# Redesigning a minibinder against an Armatimonas TPR protein

The starting design is a helical minibinder of 71 residues that rests its first and third helices against a tetratricopeptide repeat (TPR) protein from Armatimonas. All structures and binding outcomes here are computed predictions, not experimental measurements.

Target sequence: MADDVATRFQEAIQYRINGNYDAAVPLFKSVIAEQPNNADAYHELGLVFSFLVTDDCLPTLEYACKLAPHNLVYIMSYGKALAMFGEFERAKQMFQWVLKADPFNDDAQTQLDFLKDF

Starting binder sequence: SKQKRKEVKSTFKDADKFEKILPDNPRAQALVAEARALAKKAEAGGEDADEYLEKAKHAIRLVFKIYNYEN

A model of the two together, with the target as the first chain:
Amino acid sequence: MADDVATRFQEAIQYRINGNYDAAVPLFKSVIAEQPNNADAYHELGLVFSFLVTDDCLPTLEYACKLAPHNLVYIMSYGKALAMFGEFERAKQMFQWVLKADPFNDDAQTQLDFLKDF
Amino acid sequence: SKQKRKEVKSTFKDADKFEKILPDNPRAQALVAEARALAKKAEAGGEDADEYLEKAKHAIRLVFKIYNYEN
Repeated sequence: MADDVATRFQEAIQYRINGNYDAAVPLFKSVIAEQPNNADAYHELGLVFSFLVTDDCLPTLEYACKLAPHNLVYIMSYGKALAMFGEFERAKQMFQWVLKADPFNDDAQTQLDFLKDF
Repeated sequence: SKQKRKEVKSTFKDADKFEKILPDNPRAQALVAEARALAKKAEAGGEDADEYLEKAKHAIRLVFKIYNYEN
């Protein structure tokens, strides 16, 4: 019970929250190996790569969005990662999609306003 | 190269924008200043120009991280 994949996933999240990204990465990868369609695990790993500022975040977050194409949190995370790595037109497209689904999303509007001149 | 000159110009533009958007964030302002100094070294050319440009771009990515997740 304590060694099951759900417990390991929560341990990995705790490492991410505590800023211990190097410990979180292999645990999230282990969860994905056992649950290859766990969109939350891809999203969490993608966040860790974003915080490490490595371009591995882009394919990881893209796949989370593919697995859960209506999850606006994943789309926001992917848009932020795209902007971080200079993919401004794609980032704007992601934030516009979020606003179409949730017109009162202040974070998406703020991101679009910021990217207007990029 | 033409691409490198474009990336240097883009780095200065990004630094200028973040300087205005995060005026009260000392970590962001330090990174903006670092990115600008490194981009200036890359613009001057020389053997280390590519290294300076990559470091400048990385500093901008760190400011994006602050903007996205630390405010």

On the binder's helix 1, Phe18 and Ile21 lie against target Phe114, while Asp14 and Lys17 meet target Phe118. Binder Lys17 also forms a salt bridge with target Asp117, whose backbone accepts a hydrogen bond from binder Lys13.

On helix 3, Phe64 nestles among the target's Ala83, Met84, Phe88, Phe114 and Phe118. Binder His58 and Arg61 touch target Val53, and binder Lys65 and Tyr69 meet target Phe51. Binder Tyr67 reaches target Phe114, and binder Asn68 hydrogen-bonds to target Gln111.

Each mutant carries substitutions in the binder and is compared with the baseline, the best design so far, from which it is made.

## Arg61Val, Asn68Val and Tyr69Phe

With Arg61Val, Asn68Val and Tyr69Phe, predicted association with the target is strongly disfavored relative to the baseline. The mutant cannot be placed reliably, so its contacts are unknown. Originally, Arg61 spans target Val53, Met84 and Phe85, Asn68 bonds to target Gln111, and Tyr69 touches target Phe51 and Lys80. Valine has little reach and no polar group, but any of these helix 3 substitutions could be responsible.

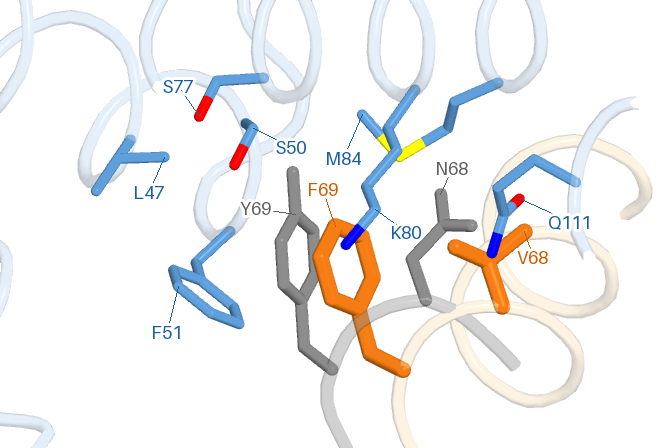
Tyr69Phe and Asn68Val, with old side chains in gray, new ones in orange, and target residues including Phe51, Lys80 and Gln111 in blue. Here and below, any dashes link polar atoms that lie close in one sampled model; the text goes by what most predictions agree on, which may be fewer bonds.

## Thr11Val, Val63Ile and Asn68Tyr

Together, Thr11Val, Val63Ile and Asn68Tyr are predicted to make a better binder, and all three enter the baseline. Position 68 trades its hydrogen bond for packing against target Ala83 and Gln111, while staying beside target Lys80, which binder Tyr69 releases. Positions 11 and 63 make no lasting target contact before or after. The new ring is thus the likeliest contributor, though this mutant does not isolate it.

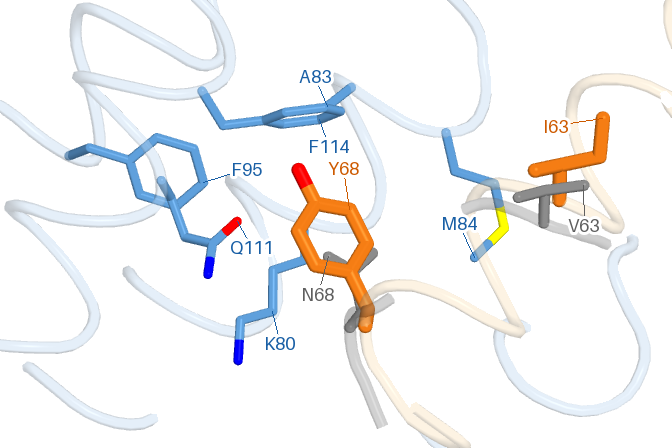
Asn68Tyr and Val63Ile, shown with target Lys80, Ala83, Gln111 and Phe114.

## Ser10Asp

Following Ser10Asp, modelled binding is essentially unaltered, and the baseline keeps serine. Neither side chain at this helix 1 position steadily touches the target, so the added negative charge probably has little to interact with across the interface.

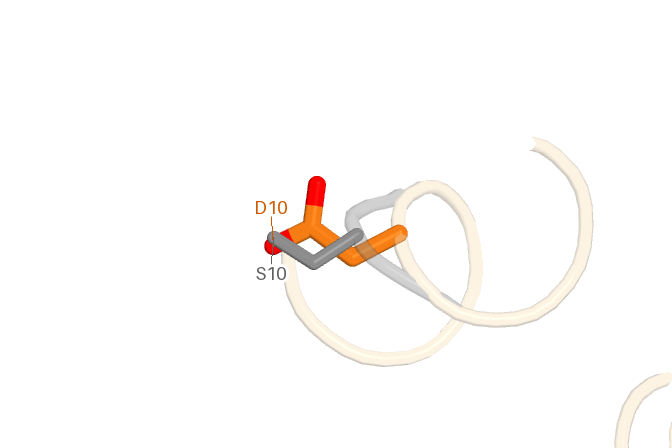
Ser10Asp, with no target residue near enough to draw.

## Arg27Lys

The Arg27Lys mutant looks neither better nor worse than the baseline in the prediction, and is not kept. The substitution preserves a positive charge on helix 2, out of contact with the target. Elsewhere, binder Lys17 exchanges its packing and backbone bond at target Asp117 for a salt bridge there and a bond to the backbone of target Phe114, without evident benefit.

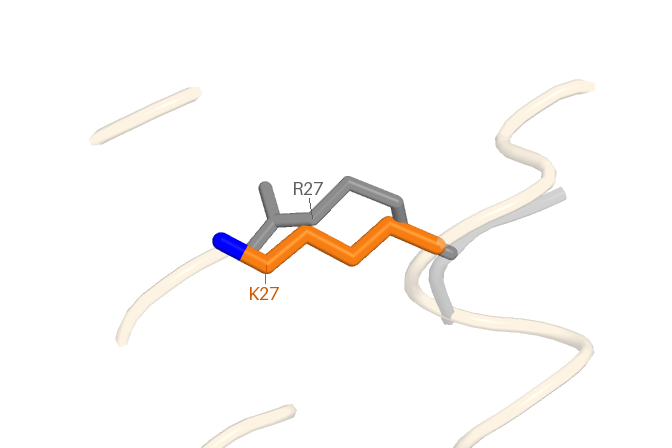
Arg27Lys, with no target residue in drawing range.

## Tyr69Val

For the binder carrying Tyr69Val, computed association is strongly disfavored, so tyrosine stays. Valine still touches target Phe51 from the end of helix 3, although binder Lys65 loses contact with target Val53. A small branched side chain probably covers Phe51 less well than a broad ring does: keeping a contact need not preserve its quality.

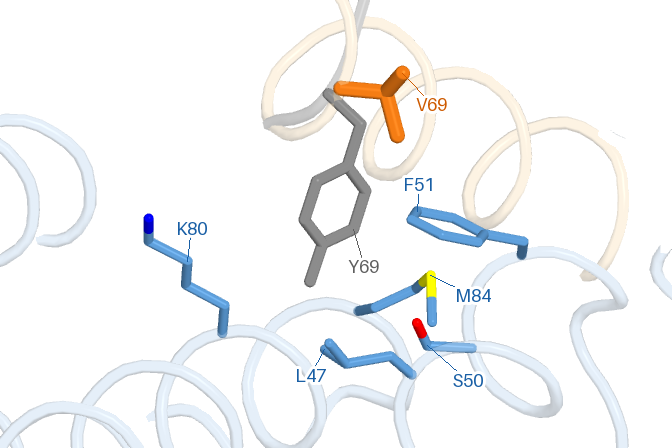
Tyr69Val beside target Leu47, Phe51 and Lys80.

## Lys17Trp

Against the baseline, Lys17Trp is predicted to leave a much poorer binder and is dropped. Tryptophan keeps contact with target Asp117 and Phe118 and adds Phe114, but loses lysine's hydrogen bond to the Asp117 backbone. The rigid indole may fit this helix 1 site awkwardly, even though it touches more of the target.

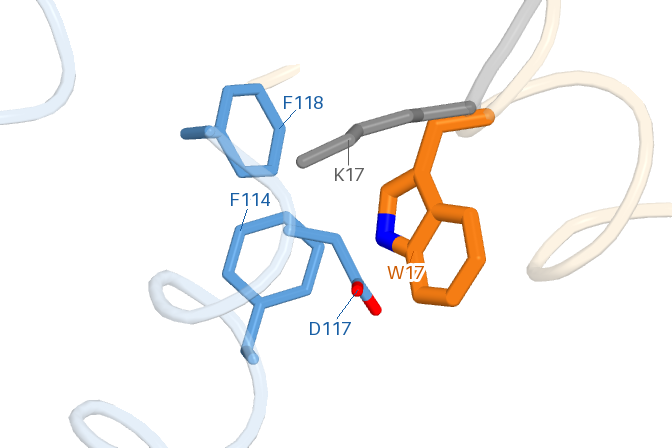
Lys17Trp with target Phe114, Asp117 and Phe118.

## Lys65Arg

After Lys65Arg, predicted binding is about the same, and lysine remains. Both residues reach from helix 3 to bond with the backbone of target Phe51 and lean against target Phe51 and Val53. A long side chain ending in a positively charged hydrogen bond donor seems to serve in either form.

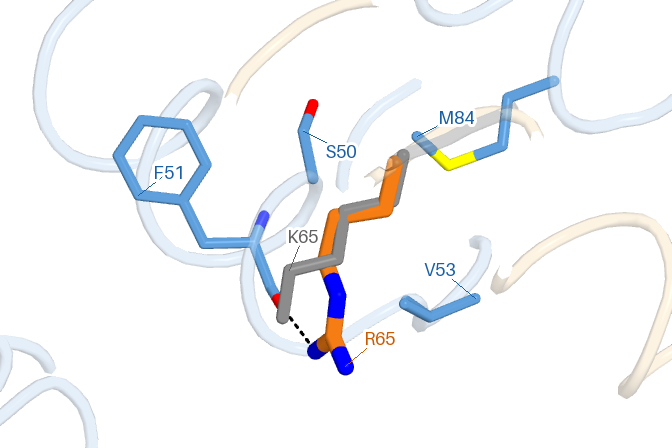
Lys65Arg near target Ser50, Phe51 and Val53.

## Tyr69Arg

The Tyr69Arg mutant is modelled as a far worse binder than the baseline and is set aside. Tyrosine rests against target Phe51, whereas arginine finds no stable partner. Taken with the valine result, this suggests that neither a long charged chain nor a small hydrophobic one can replace the ring.

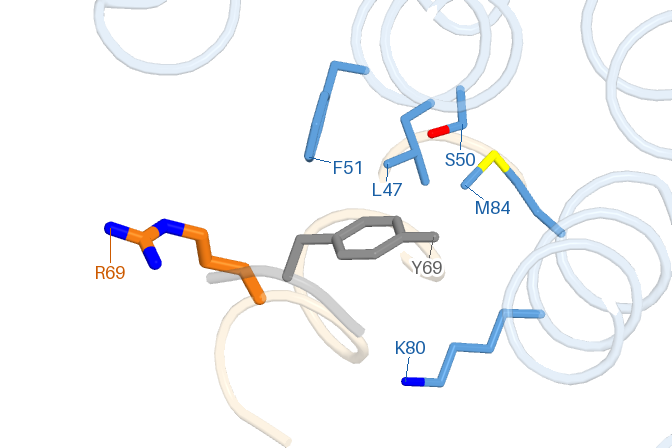
Tyr69Arg with target Leu47, Phe51 and Lys80.

## Lys17Tyr

With Lys17Tyr, association is predicted to be disfavored, leaving the baseline unchanged. Tyrosine lies against target Phe114 and Phe118 but gives up both the packing and the backbone hydrogen bond at target Asp117. As with tryptophan, an aromatic ring seems a poor match here, despite the aromatic neighbors.

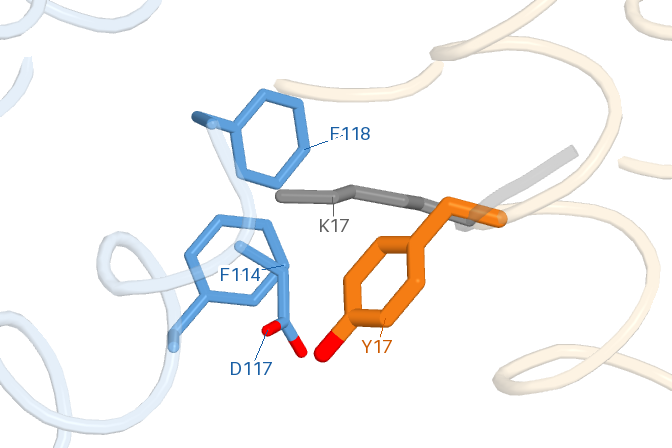
Lys17Tyr beside target Phe114, Asp117 and Phe118.

## Phe64Trp

Phe64Trp is expected to leave binding much as it is, so phenylalanine stays. Tryptophan retains the contacts with target Ala83, Met84, Phe88, Phe114 and Phe118 and extends to Leu115. This hydrophobic patch apparently has room for a larger ring without rewarding it.

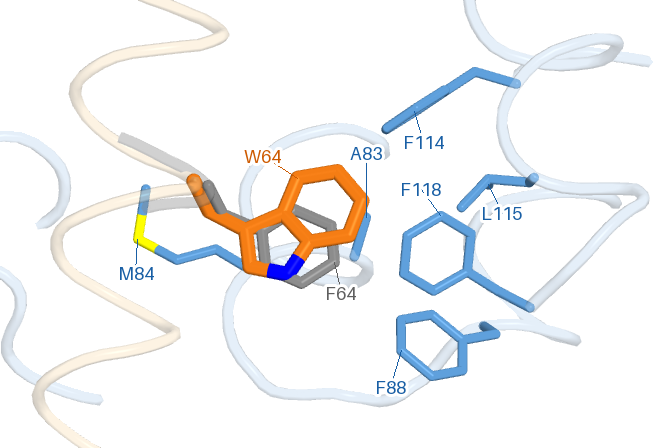
Phe64Trp among target Met84, Phe88, Phe114, Leu115 and Phe118.

## Lys17Leu

Following Lys17Leu, predicted binding is enhanced, and this mutant becomes the baseline. Leucine still touches target Asp117 and Phe118, without the backbone hydrogen bond. Meanwhile, binder Ile21 gains target Phe118 and binder Tyr68 gains target Phe114. A compact aliphatic side chain may let the surrounding surfaces settle closer. Since the hydrogen bond proves dispensable, shape is the likelier problem with the aromatic replacements.

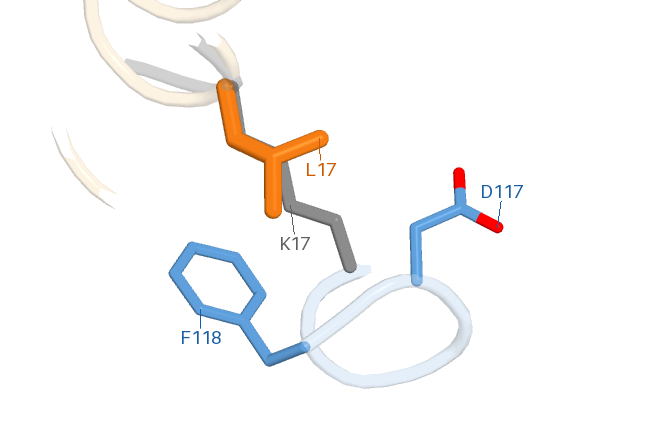
Lys17Leu next to target Asp117 and Phe118.

## Ser10Asp, Leu17Lys and Lys55Arg

The mutant with Ser10Asp, Leu17Lys and Lys55Arg looks like a worse binder in the prediction and is discarded. Lysine recovers its bond to the backbone of target Asp117, but the contacts just gained by binder Ile21 and Tyr68 disappear. Positions 10 and 55 do not engage the target, so losing leucine is the most plausible cause.

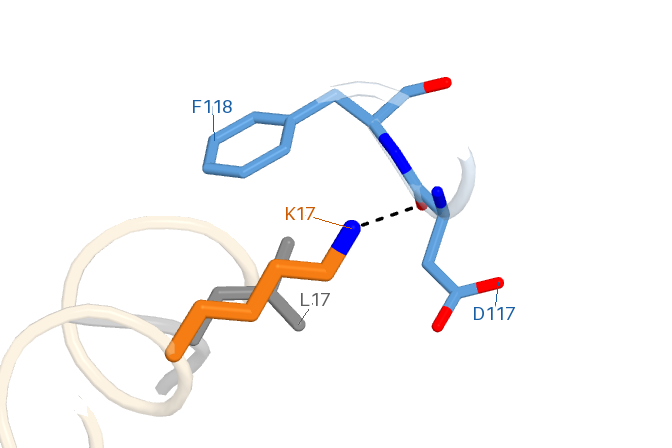
Leu17Lys with target Asp117 and Phe118.

## Phe18Tyr, Leu62Phe and Tyr68Ser

For the binder carrying Phe18Tyr, Leu62Phe and Tyr68Ser, computed association is strongly disfavored, and the baseline stands. No dependable binding arrangement emerges. Beforehand, Phe18 meets target Phe114 and Phe118, Leu62 grazes target Val53, and Tyr68 spans target Lys80, Ala83, Gln111 and Phe114. Removing the ring at 68 could be costly, as could the hydroxyl at 18 or the bulk at 62.

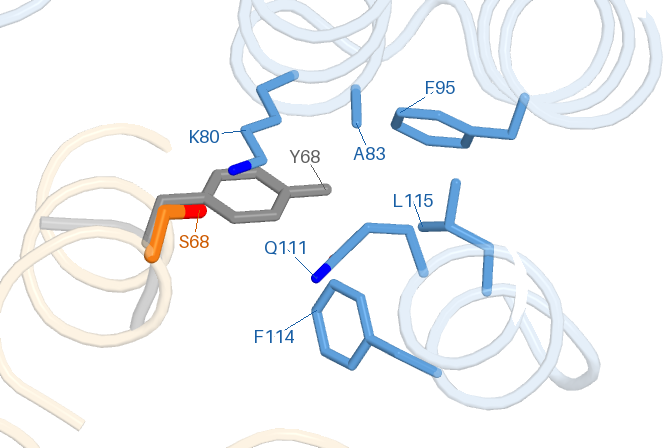
Tyr68Ser, overlaid on the earlier design's pose, with target Lys80, Ala83, Gln111 and Phe114.

## Tyr68Leu

Tyr68Leu is predicted to make a much poorer binder and is not adopted. Leucine keeps target Lys80 but loses Ala83, Gln111 and Phe114. Binder Tyr69 gains target Lys80, while binder Lys13 loses its bond to the backbone of target Asp117. Hydrophobicity alone appears insufficient at 68, where a ring's length and flat face may be needed.

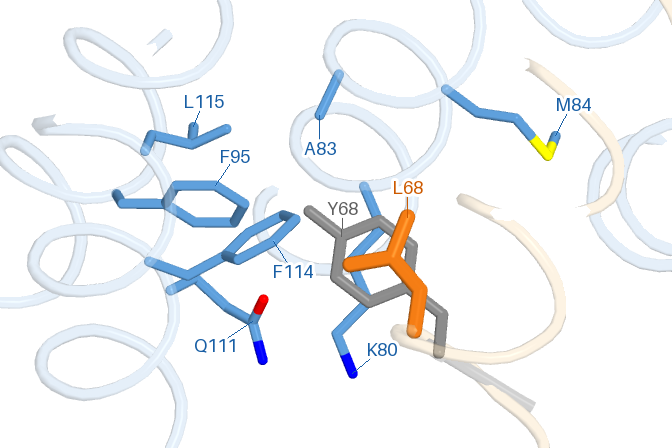
Tyr68Leu near target Lys80, Ala83, Gln111 and Phe114.

## Tyr68Phe

After Tyr68Phe, modelled binding is enhanced, and phenylalanine joins the baseline. The ring keeps tyrosine's contacts with target Lys80, Ala83, Gln111 and Phe114. Binder Tyr69 picks up target Lys80, and binder Lys65 lets go of target Val53. The contacts alone do not explain the gain, but phenylalanine may avoid the cost of stripping water from a hydroxyl that has no bonding partner.

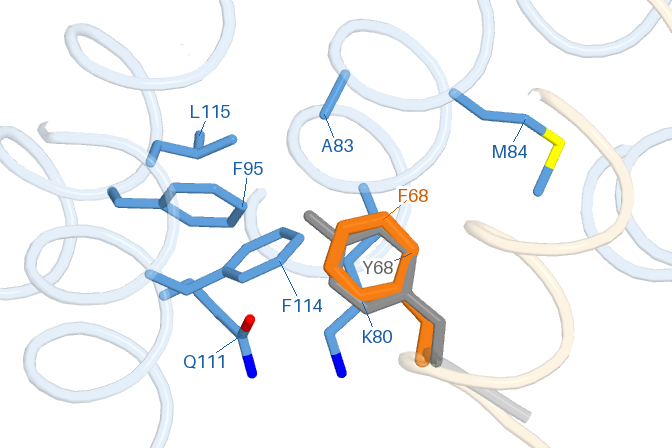
Tyr68Phe among target Lys80, Ala83, Gln111 and Phe114.

## Asp14Glu, Leu17Met and Phe18Asn

The mutant combining Asp14Glu, Leu17Met and Phe18Asn is modelled as a worse binder and is not kept. Glutamate adds target Phe88 and methionine preserves leucine's partners, but asparagine only brushes target Phe114 and Phe118. Binder Ile21, Phe64 and Phe68 each lose some packing, although binder Tyr67 gains a hydrogen bond to target Gln111. Losing the ring at 18 may loosen the hydrophobic cluster, but its effect is not isolated.

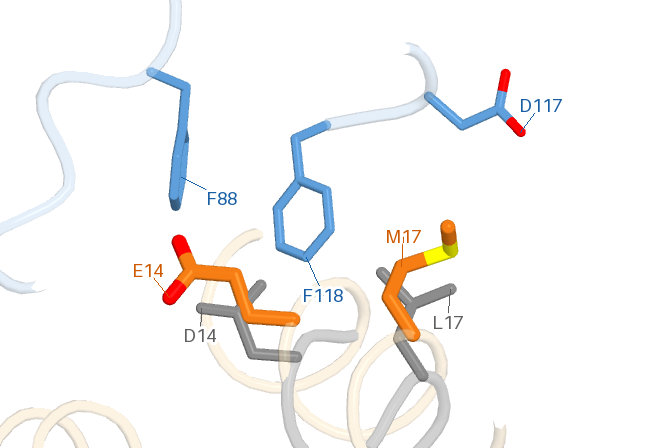
Leu17Met and Asp14Glu with target Phe88, Asp117 and Phe118.

## Leu17Tyr, His58Leu and Tyr69Ala

With Leu17Tyr, His58Leu and Tyr69Ala, predicted association is strongly disfavored, so the baseline holds. Tyr17 adds target Phe114 and a hydrogen bond to target Asp117, yet binder Lys13, Asp14 and Ile21 lose contacts nearby. Leu58 still touches target Val53. Ala69 abandons target Phe51 and Lys80, while binder Lys65 gains target Ser50 and Met84. Earlier single substitutions make both 17 and 69 plausible sources of the loss.

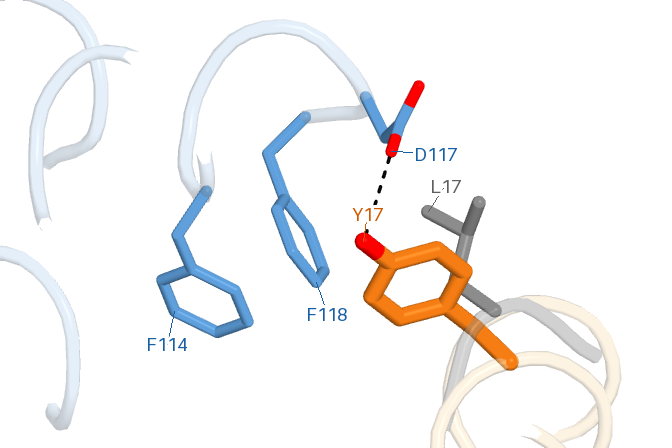
Leu17Tyr beside target Phe114, Asp117 and Phe118.

## Ile21Phe, His58Leu and Arg61Leu

Together, Ile21Phe, His58Leu and Arg61Leu are predicted to leave a much poorer binder, and none is retained. Phe21 still meets target Phe114 and Phe118, and Leu61 keeps target Val53, Met84 and Phe85, but Leu58 loses target Val53. Binder Phe64 leaves target Ala83, while binder Tyr67 and Phe68 gain target Gln111 and Met84, respectively. These mixed shifts do not readily explain so large a drop.

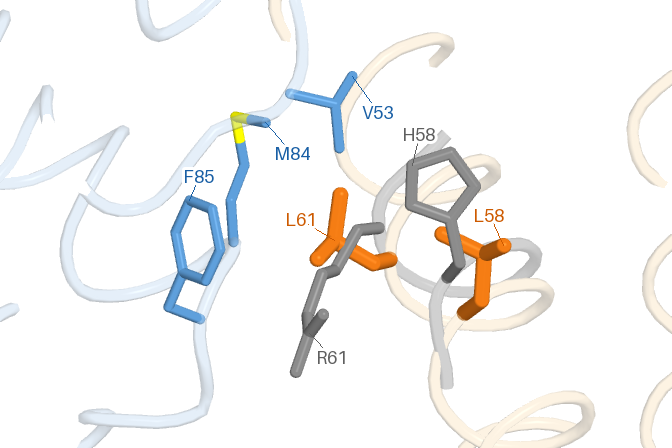
Arg61Leu and His58Leu near target Val53, Met84 and Phe85.

## Phe68Ala

Following Phe68Ala, computed binding is sharply reduced, and phenylalanine stays. Alanine touches only target Lys80, giving up Ala83, Gln111 and Phe114, and binder Ile21 loses target Phe118. A methyl group presumably leaves empty much of the space that the ring fills.

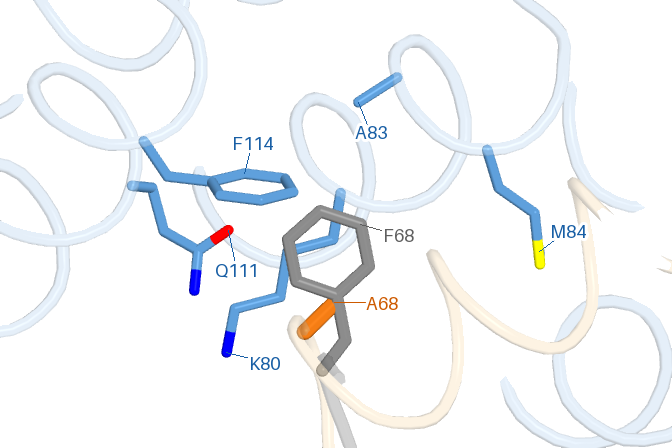
Phe68Ala with target Lys80, Ala83, Gln111 and Phe114.

## What this target wants from a binder

The best design overall carries Thr11Val, Lys17Leu, Val63Ile and Asn68Phe. It is predicted to bind far better than the starting design, with a confidently modelled interface.

Final binder sequence: SKQKRKEVKSVFKDADLFEKILPDNPRAQALVAEARALAKKAEAGGEDADEYLEKAKHAIRLIFKIYFYEN

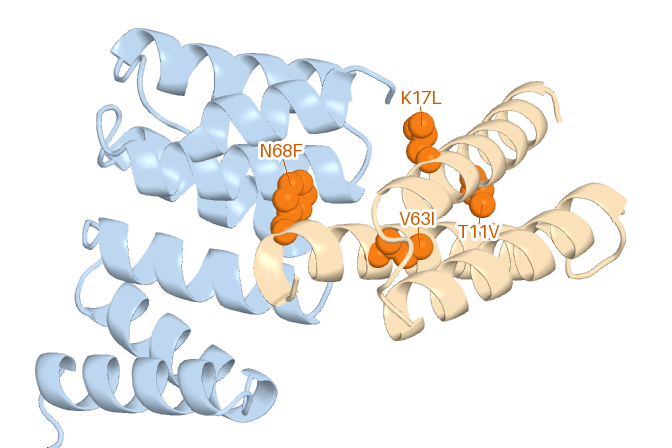
The final complex, with the target in pale blue, the binder in pale orange, and side chains that differ from the start as orange spheres.

The predictions favor hydrophobic side chains of the appropriate shape on helices 1 and 3. Binder position 68 does best with phenylalanine spanning target Lys80, Ala83, Gln111 and Phe114. Tyrosine is less favored there, and leucine and alanine much less so. Position 69 prefers tyrosine against target Phe51 over valine or arginine. Position 17 favors leucine beside target Asp117 and Phe118, and tyrosine and tryptophan are best avoided there.

Position 64 accepts phenylalanine or tryptophan in the central hydrophobic patch, and position 65 accepts lysine or arginine as a donor to the target backbone. Keeping binder Phe18, Ile21, His58 and Arg61 is prudent, although the evidence comes only from combined substitutions. The single changes away from the interface, at 10 and 27, make little difference. Overall, the predictions favor a compact aliphatic residue at 17 and aromatic rings at 64, 68 and 69.